# Mutating a nanobody against the putative sulfurtransferase DsrE

Target, bacterial putative sulfurtransferase DsrE: MKLGIVVLTTPYTFQNMDTAISLAGAALEKGHQAMIFLYMDGVIAASNLIKPGNDRSIPLKMQSLIEKGVKITPCGVCCNYRGVRQADSQPGIRHAGIAALGQLVSECDRVLTLGF

Starting nanobody, numbered sequentially along the chain: EVQLQESGGGLVQAGGSLRLSCAASGSIGGIILNGWYRQAPGKQREVVAVIFMFGITDYVDSVKGRFTISRDNAKNTVYLQMNSLKPEDTAVYYCNVLPAGGLSPDEWGKGTLVTVSS

Structure prediction before any mutation:
Amino acid sequence: MKLGIVVLTTPYTFQNMDTAISLAGAALEKGHQAMIFLYMDGVIAASNLIKPGNDRSIPLKMQSLIEKGVKITPCGVCCNYRGVRQADSQPGIRHAGIAALGQLVSECDRVLTLGF
Amino acid sequence: EVQLQESGGGLVQAGGSLRLSCAASGSIGGIILNGWYRQAPGKQREVVAVIFMFGITDYVDSVKGRFTISRDNAKNTVYLQMNSLKPEDTAVYYCNVLPAGGLSPDEWGKGTLVTVSS
């Protein structure tokens, strides 16, 4: 089974990105596949400029998922609106056009949106 | 949960036009994306066009300039206007949605068949 997860909210302030990371990890542990799409304010998580300080590192957790084959894709338009440049994005993350979210809906067996 | 019904398919000659409709009912609030998809025989289902909650649209390259997605919020209906149809547009067309929170519908509808003859 392939699970799609769409995250609408910014990391740290909202826990949806933490939930997405946990759900994707659990899906992998059960032998499933997972994809994460970052939309609206969720695209902030793609930045390589995040400084977690003494808090949990969302960027390192995302890298762990990417290394395990989870595709994490931020919406390019949403990134442009928020100043998240491709050059300032984490390794292994490529911005995609809006149609890529539609493709996620078509490709995944179940899709969960984590919103407000 | 949102329930979707596709309609408007049929047989048309190359160069012709069709307008598909996707009527939504049930728990309709909180949809952030509506989309049209198609599946040709022996191929995977692919995205054709999407419309976001504020009217921003996008299309797969093969239909740009020929297809237009639109939404009538008063009727809870999403349309796909298909112009300059080609035989390669022959497929079953489906609509689907992405909600603002929670799970998307777990089943695709029956779709509506579009056949473009040469």
């Amino acid at each position: 089974m392939k699970l799609g997860i769409v995250v609408l909210t910014t990391p740290y302030t909202f826990q949806n990105m933490d939930t997405a990371i946990s759900l994707a990890g659990a899906a992998l542990e059960k032998g499933h596949q997972a994809m994460i799409f970052l939309y609206m304010d969720g695209v902030i998580a793609a930045s390589n400029l995040i400084k977690p300080g003494n808090d949990r590192s969302i960027p390192l957790k995302m890298q762990s998922l990417i290394e395990k084959g989870v595709k994490i894709t931020p919406c390019g338009v949403c990134c442009n609106y928020r100043g998240v440049r491709q050059a300032d994005s984490q390794p292994g993350i490529r911005h995609a056009g809006i149609a890529a979210l539609g493709q996620l809906v078509s490709e995944c067996d179940r899709v969960l949106t984590l919103g407000f | 949960e949102v329930q979707l019904q596709e309609s408007g398919g049929g047989l048309v000659q190359a160069g012709g036009s069709l307008r598909l409709s996707c009527a939504a009912s049930g728990s309709i609030g909180g949809i952030i994306l509506n989309g049209w998809y198609r599946q040709a025989p022996g191929k995977q289902r692919e995205v054709v066009a999407v419309i976001f909650m504020f009217g921003i649209t996008d299309y797969v390259d093969s239909v740009k300039g020929r297809f237009t997605i639109s939404r009538d919020n008063a009727k809870n209906t999403v349309y796909l206007q298909m112009n300059s149809l080609k035989p390669e547009d022959t497929a079953v067309y489906y609509c689907n949605v992405l909600p603002a929170g929670g799970l998307s519908p777990d089943e695709w509808g029956k779709g509506t068949l579009v056949t473009v003859s040469s």

All structures and outcomes below were computed, and none was measured in a laboratory.

## Design 1

With the CDR3 mutations L98S and G102Y, the binder was predicted to bind far more loosely than the starting design, which remained the reference. Binder L98 had rested against target V6, L101 and V111, and binder G102 had shared a backbone hydrogen bond with target T113. The variant could not be placed reliably, perhaps because small, polar serine left that hydrophobic patch uncovered.

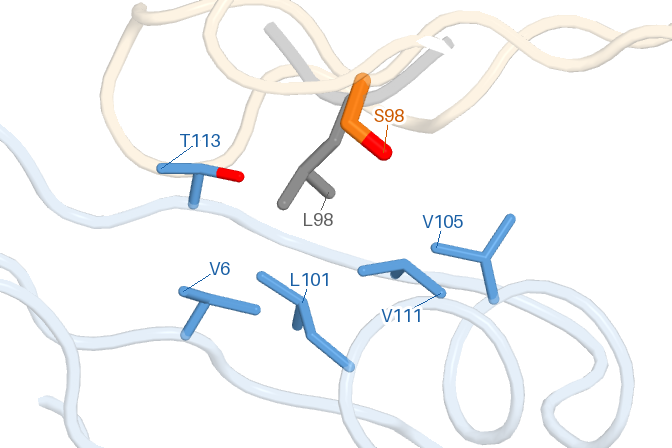
L98S, overlaid on the earlier pose near target V6, L101 and V111, with the old side chain gray, the new one orange and target residues blue. Dashes in these pictures mark polar contacts in a single prediction; the text counts only contacts that most of the models share.

## Design 2

Binding of the L98I, S104N variant was predicted to be on par with the reference, which was kept. Isoleucine still met target L101, exchanging V6 and V111 for V105. Asparagine preserved the backbone pairing with target V111 and added hydrogen bonds to the R110 and V111 backbone. Binder R45 and D58 each lost a hydrogen bond, so gains and losses may have cancelled.

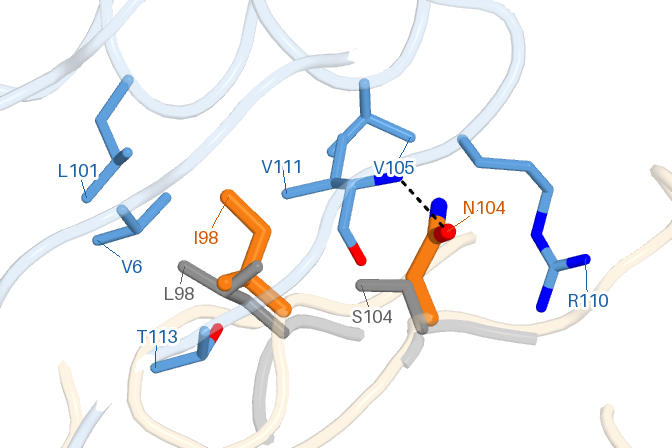
L98I and S104N with target L101, V105, R110 and V111.

## Design 3

Predicted affinity fell sharply with the CDR3 mutations N96R and L98M. Methionine still reached target V6 and L101, with V105 replacing V111. Arginine only grazed target V105, where asparagine had packed, and binder I32 lost target Y39. A long, charged side chain may have suited this nonpolar helix face poorly, although the two mutations were not separated.

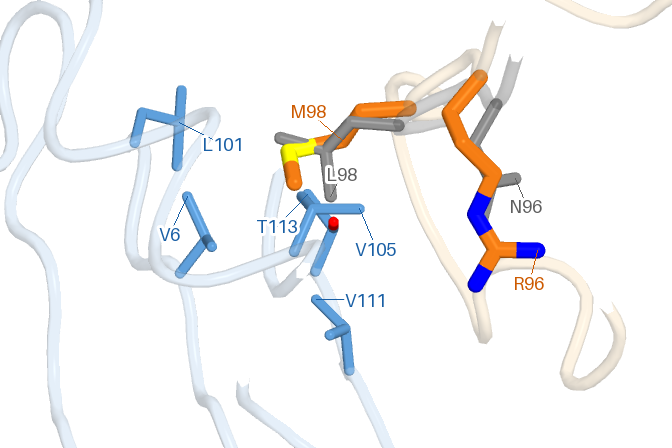
N96R and L98M with target V6, L101 and V105.

## Design 4

Introducing P99Q and G102Y into CDR3 gave a binder predicted to perform much like the reference, which stayed in place. Both positions lost their backbone hydrogen bonds to target T113, but binder G101 formed one instead, and binder I32 and F54 gained contacts with target T113 and M40. This tolerance of G102Y pointed to L98S as the likelier problem in design 1.

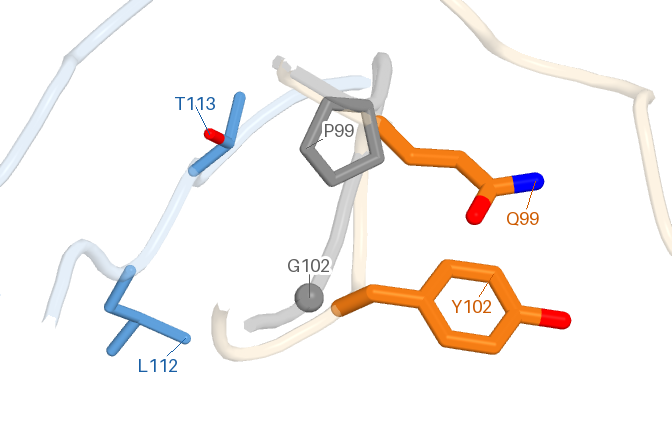
P99Q and G102Y with target L112 and T113.

## Design 5

The combination of L98Y, P99A and S104N was computed to bind far worse than the reference. No dependable pose emerged. S104N and a different replacement of binder P99 had been tolerated earlier, so tyrosine was the main suspect: its ring may have been too bulky for the space among target V6, L101 and V111.

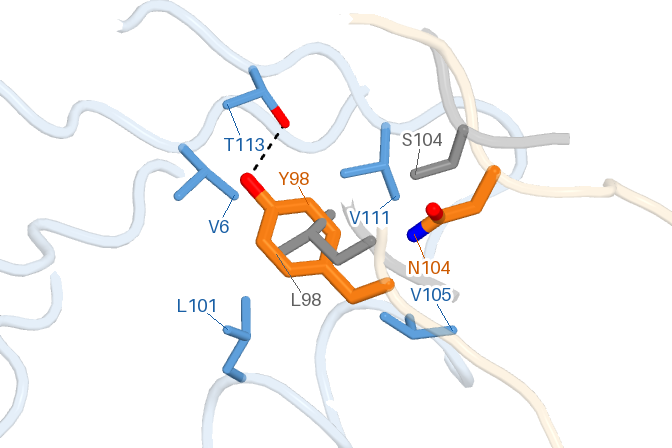
L98Y and S104N with target V6, L101, V111 and T113.

## Design 6

As a variant of the reference, G101E with G102A was a weaker predicted binder. In CDR3, alanine retained the backbone bond to target T113, while glutamate only brushed T113 and F116, gaining little for its charge. Binder N96 lost target V105. These small changes did not clearly explain the decline.

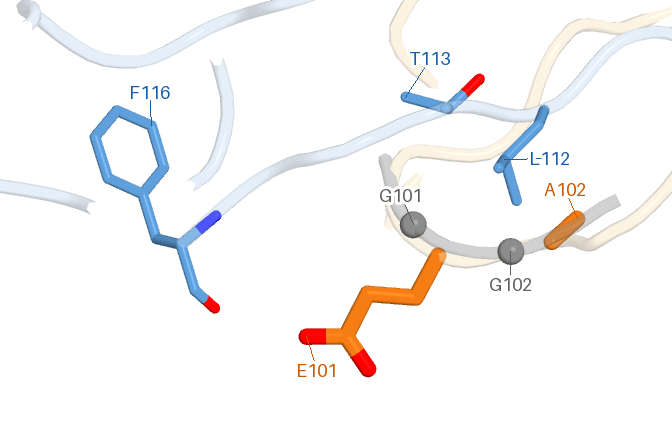
G101E and G102A with target L112, T113 and F116.

## Design 7

Once the CDR1 mutations I32F and L33M were adopted, the binder was predicted to bind more tightly, and it became the reference. Phenylalanine lay against target L8 and Y39, and methionine against target L101, just as their predecessors had, while binder D58 lost its hydrogen bond to target A99. The contacts alone did not explain the gain, though an aromatic ring and a flexible methionine may have fitted this hydrophobic surface more closely.

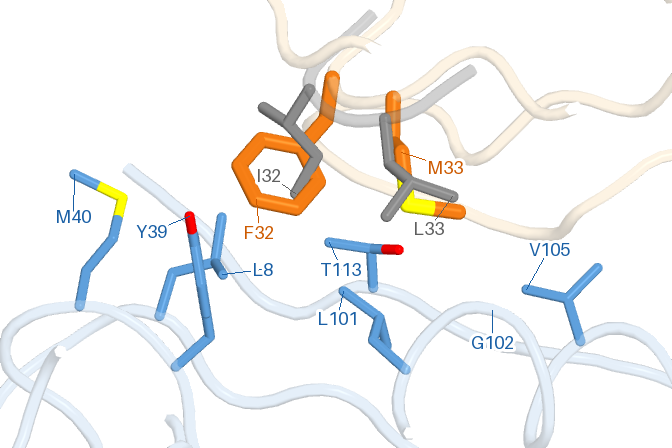
I32F and L33M with target L8, Y39, M40 and L101.

## Design 8

Binding of the G102P, S104I variant was predicted to be much weaker than that of the reference. Proline, which has no backbone NH to donate, lost the bond to target T113. Isoleucine lost serine's hydrogen bonds to target V111, and binder L98 and L103 lost target V105 and L112, respectively. CDR3 appeared to have come loose from the target strand.

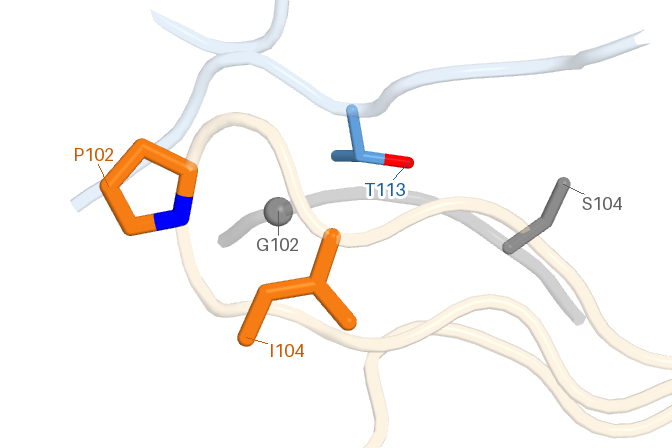
G102P and S104I near target T113, with the old binder overlaid on the new pose.

## Design 9

Predicted affinity rose with I56H, G102P and L103I, and this design became the reference. In CDR2, histidine made only glancing contact with target I98, where isoleucine had made no steady contact. In CDR3, proline exchanged glycine's backbone bond to target T113 for one to G115 and packed against F116. Binder I103 kept target L112 and added L114.

The loop had slid along the target strand: binder S104 now paired with target T113 instead of V111, and binder D106 paired with V111 and formed a salt bridge with R110. Binder F32 also reached target V6, and framework R45 bonded to the backbone of target S106 and C108. The longer pairing plausibly explained the gain, but no single mutation could be credited, and G102P had behaved very differently in design 8.

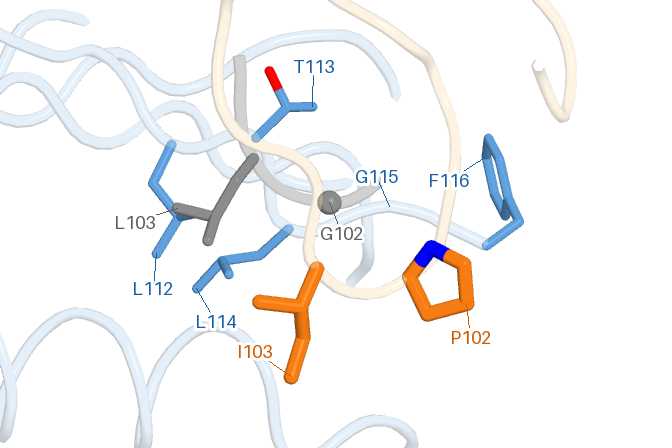
G102P and L103I with target L112, L114, G115 and F116, with the old binder overlaid on the new pose.

## Design 10

Introducing L98V, A100M and S104I produced a weaker predicted binder with a shifted pose. The shorter valine kept target V105 but lost L101 and V111. Methionine packed against target L8, T113 and G115, giving up alanine's backbone bond to F116. Binder I104 paired with target V111 instead of T113, suggesting that CDR3 had slipped back.

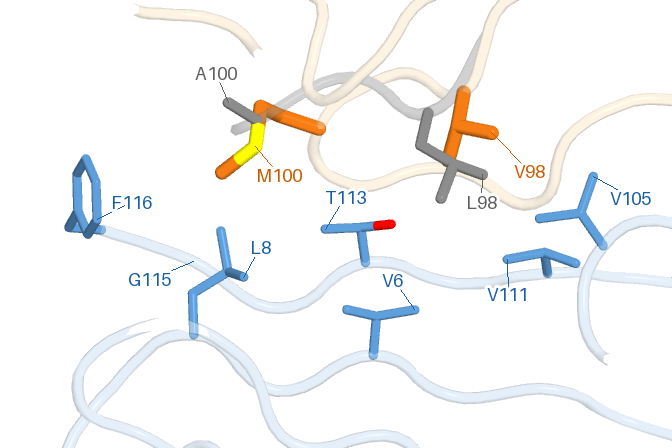
L98V, A100M and S104I near target L8, V105, V111 and T113, with the first two mutations shown.

## Design 11

The H56L, D106T variant was computed to bind far worse than the reference. Leucine packed more fully against target I98 than histidine had. Threonine, however, was uncharged and kept neither aspartate's salt bridge with target R110 nor its hydrogen bonds to V111. Binder R45 also lost both backbone partners. Losing these polar anchors probably outweighed the added packing.

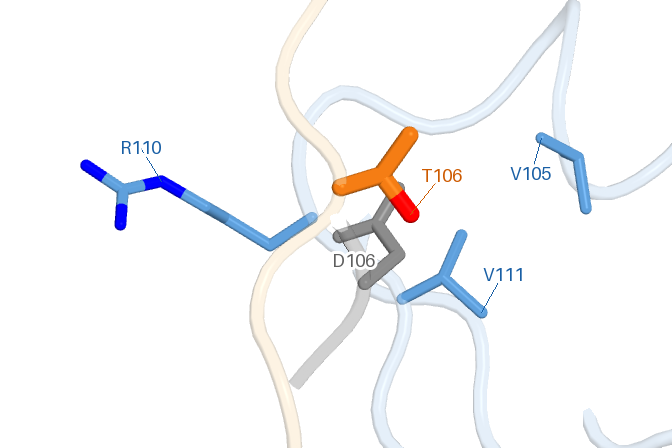
D106T with target V105, R110 and V111.

## Design 12

As a variant of the reference, F32V with G101R and S104D was a much weaker predicted binder. Binder F32 had spanned target V6, L8, Y39, M40 and L101, whereas valine reached only L8 and Y39. Aspartate retained the backbone bond to target T113, but binder positions 101 and 102 both lost theirs to target G115. Reduced hydrophobic cover and a loosened loop may both have contributed.

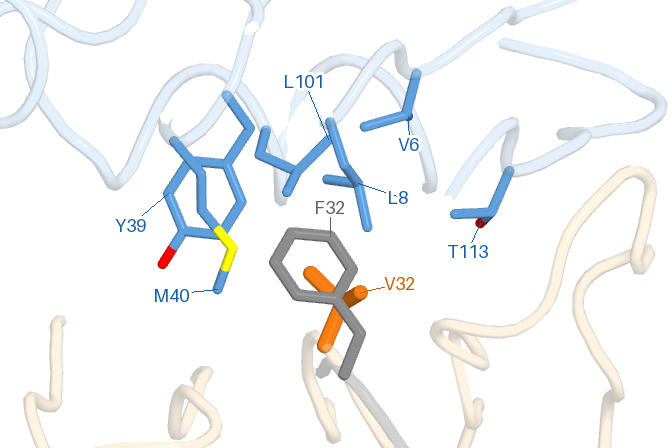
F32V with target V6, L8, Y39, M40 and L101.

## Design 13

With H56R, L98S and P105T, the binder was predicted to bind far more loosely. No trustworthy pose was obtained. Binder L98 had covered target L101, V105 and V111, binder P105 had rested on target L112, and binder H56 had been marginal. As in design 1, polar replacements at hydrophobic contacts were a plausible cause.

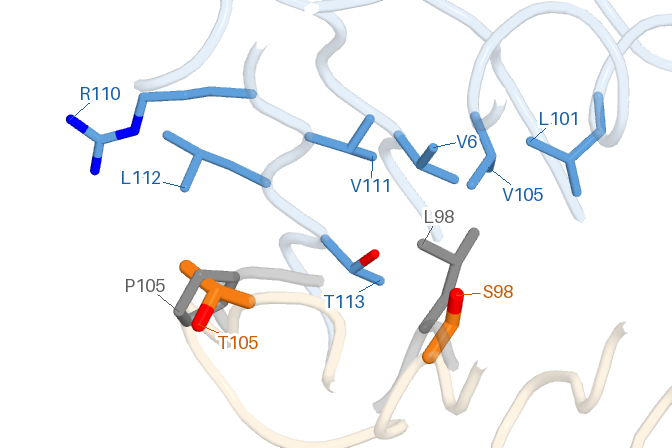
L98S and P105T with target L101, V105, V111 and L112.

## Design 14

Binding of the M33D, P99S, I103L variant was predicted to be far weaker than that of the reference, and its position on the target was uncertain. Binder P99 had hardly touched target T113, and leucine at position 103 had contacted target L112 in earlier designs. Suspicion therefore fell mainly on aspartate, which brought a charge to where methionine had met the nonpolar target L101.

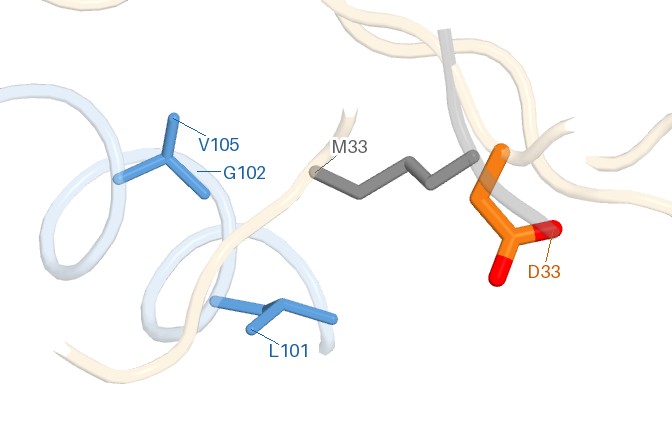
M33D, overlaid on the earlier pose near target L101, G102 and V105.

## Design 15

Predicted affinity dropped steeply with P102E and P105L, and the pose moved. Glutamate lost proline's backbone bond to target G115 and its packing against F116, while leucine met target R110 instead of L112. Binder F32 also lost target L101. The two prolines may have helped hold CDR3 in its new alignment.

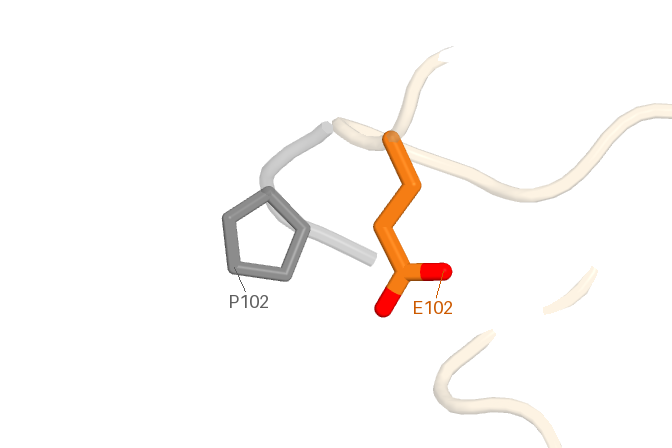
P102E, with the old binder overlaid on the new pose and no target residue near enough to be drawn.

## Design 16

Introducing F32L, P102G and D106Y gave a weaker predicted binder. Leucine, like valine before it, reached only target L8 and Y39. Tyrosine made no lasting contact, forfeiting the salt bridge with target R110. Binder G102 and S104 paired with target T113 and V111 again, restoring the starting alignment. Any of these changes could have contributed.

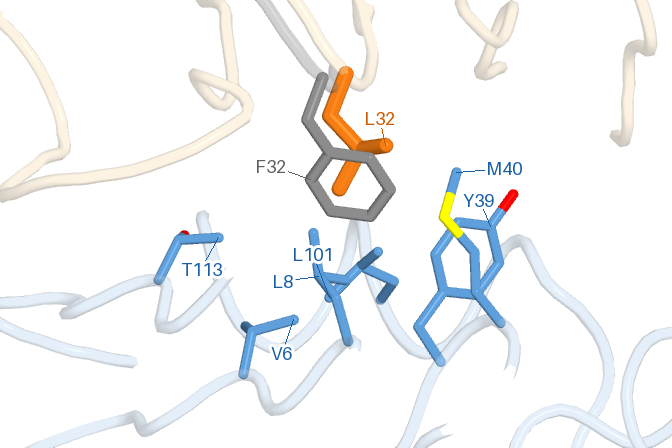
F32L with target V6, L8, Y39, M40 and L101.

## Design 17

The H56L, P102G variant was computed to bind worse than the reference. Leucine again packed against target I98, but glycine abandoned target G115 and F116 for T113, and binder S104 returned to target V111. Binder F32 lost target V6 and L101. Since every replacement of binder P102 had lost the G115 pairing, proline appeared to help maintain it.

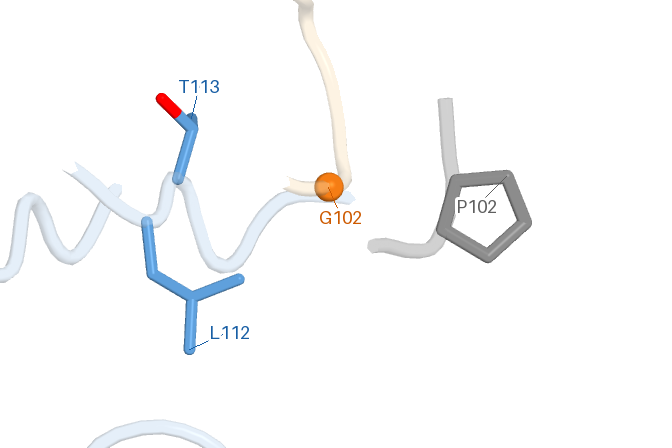
P102G with target L112 and T113, with the old binder overlaid on the new pose.

## Design 18

As a variant of the reference, H56L with L98V was a much weaker predicted binder. Binder L56 packed against target I98, while valine again kept only target V105, losing L101 and V111. Binder G101 and P102 both lost their bonds to target G115. Valine was probably too short, although H56L had appeared only in designs with lower predicted affinity and could not be cleared.

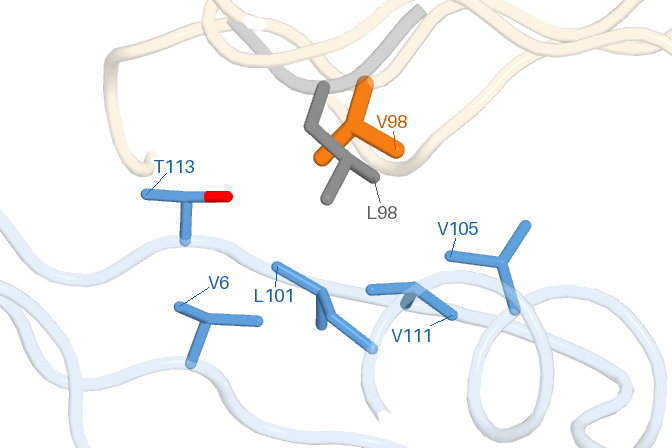
L98V with target V6, L101, V105 and V111.

## The resulting binder

Design 9 was the best overall, carrying forward I32F, L33M, I56H, G102P and L103I. It was predicted to bind better than the starting design, with a confidently modelled interface.

Final sequence: EVQLQESGGGLVQAGGSLRLSCAASGSIGGIFMNGWYRQAPGKQREVVAVIFMFGHTDYVDSVKGRFTISRDNAKNTVYLQMNSLKPEDTAVYYCNVLPAGPISPDEWGKGTLVTVSS

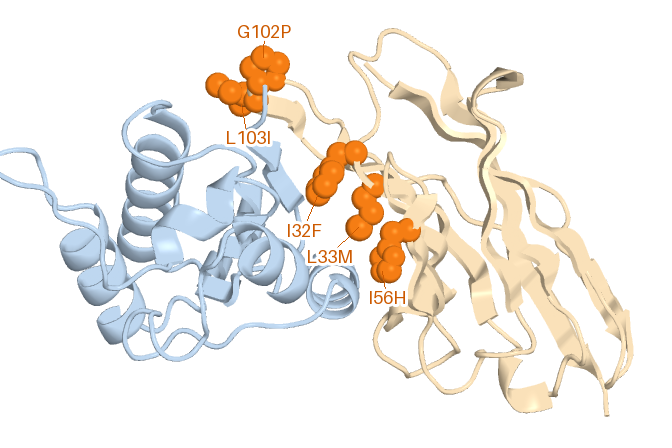
The whole final complex, with the target pale blue, the binder pale orange and side chains that differ from the start as orange spheres.

## What the predictions favored

The predictions favored hydrophobic side chains of the right size over the target's helix and neighboring strands. Binder F32 spanned target V6, L8, Y39, M40 and L101, M33 met target L101, and L98 covered target L101, V105 and V111. Only isoleucine replaced L98 without a predicted loss. Binder Y37, V47, F52, D58, N96 and W108 completed the cover of the helix.

They also favored a CDR3 backbone paired along the target from V111 to F116. In that arrangement, binder P102 packed against target F116, I103 and P105 supplied nonpolar contacts with target L112, and acidic D106 met target R110, while binder R45 bonded to the backbone of target S106 and C108.

Lower predicted affinity accompanied smaller side chains at binder position 32, charge at 33, 96 or 101, and serine, valine, methionine or tyrosine at 98. It also accompanied isoleucine or aspartate at 104 and, in the final arrangement, replacement of P102, P105 or D106. Because mutations always came in groups, these remained inferences about the individual positions.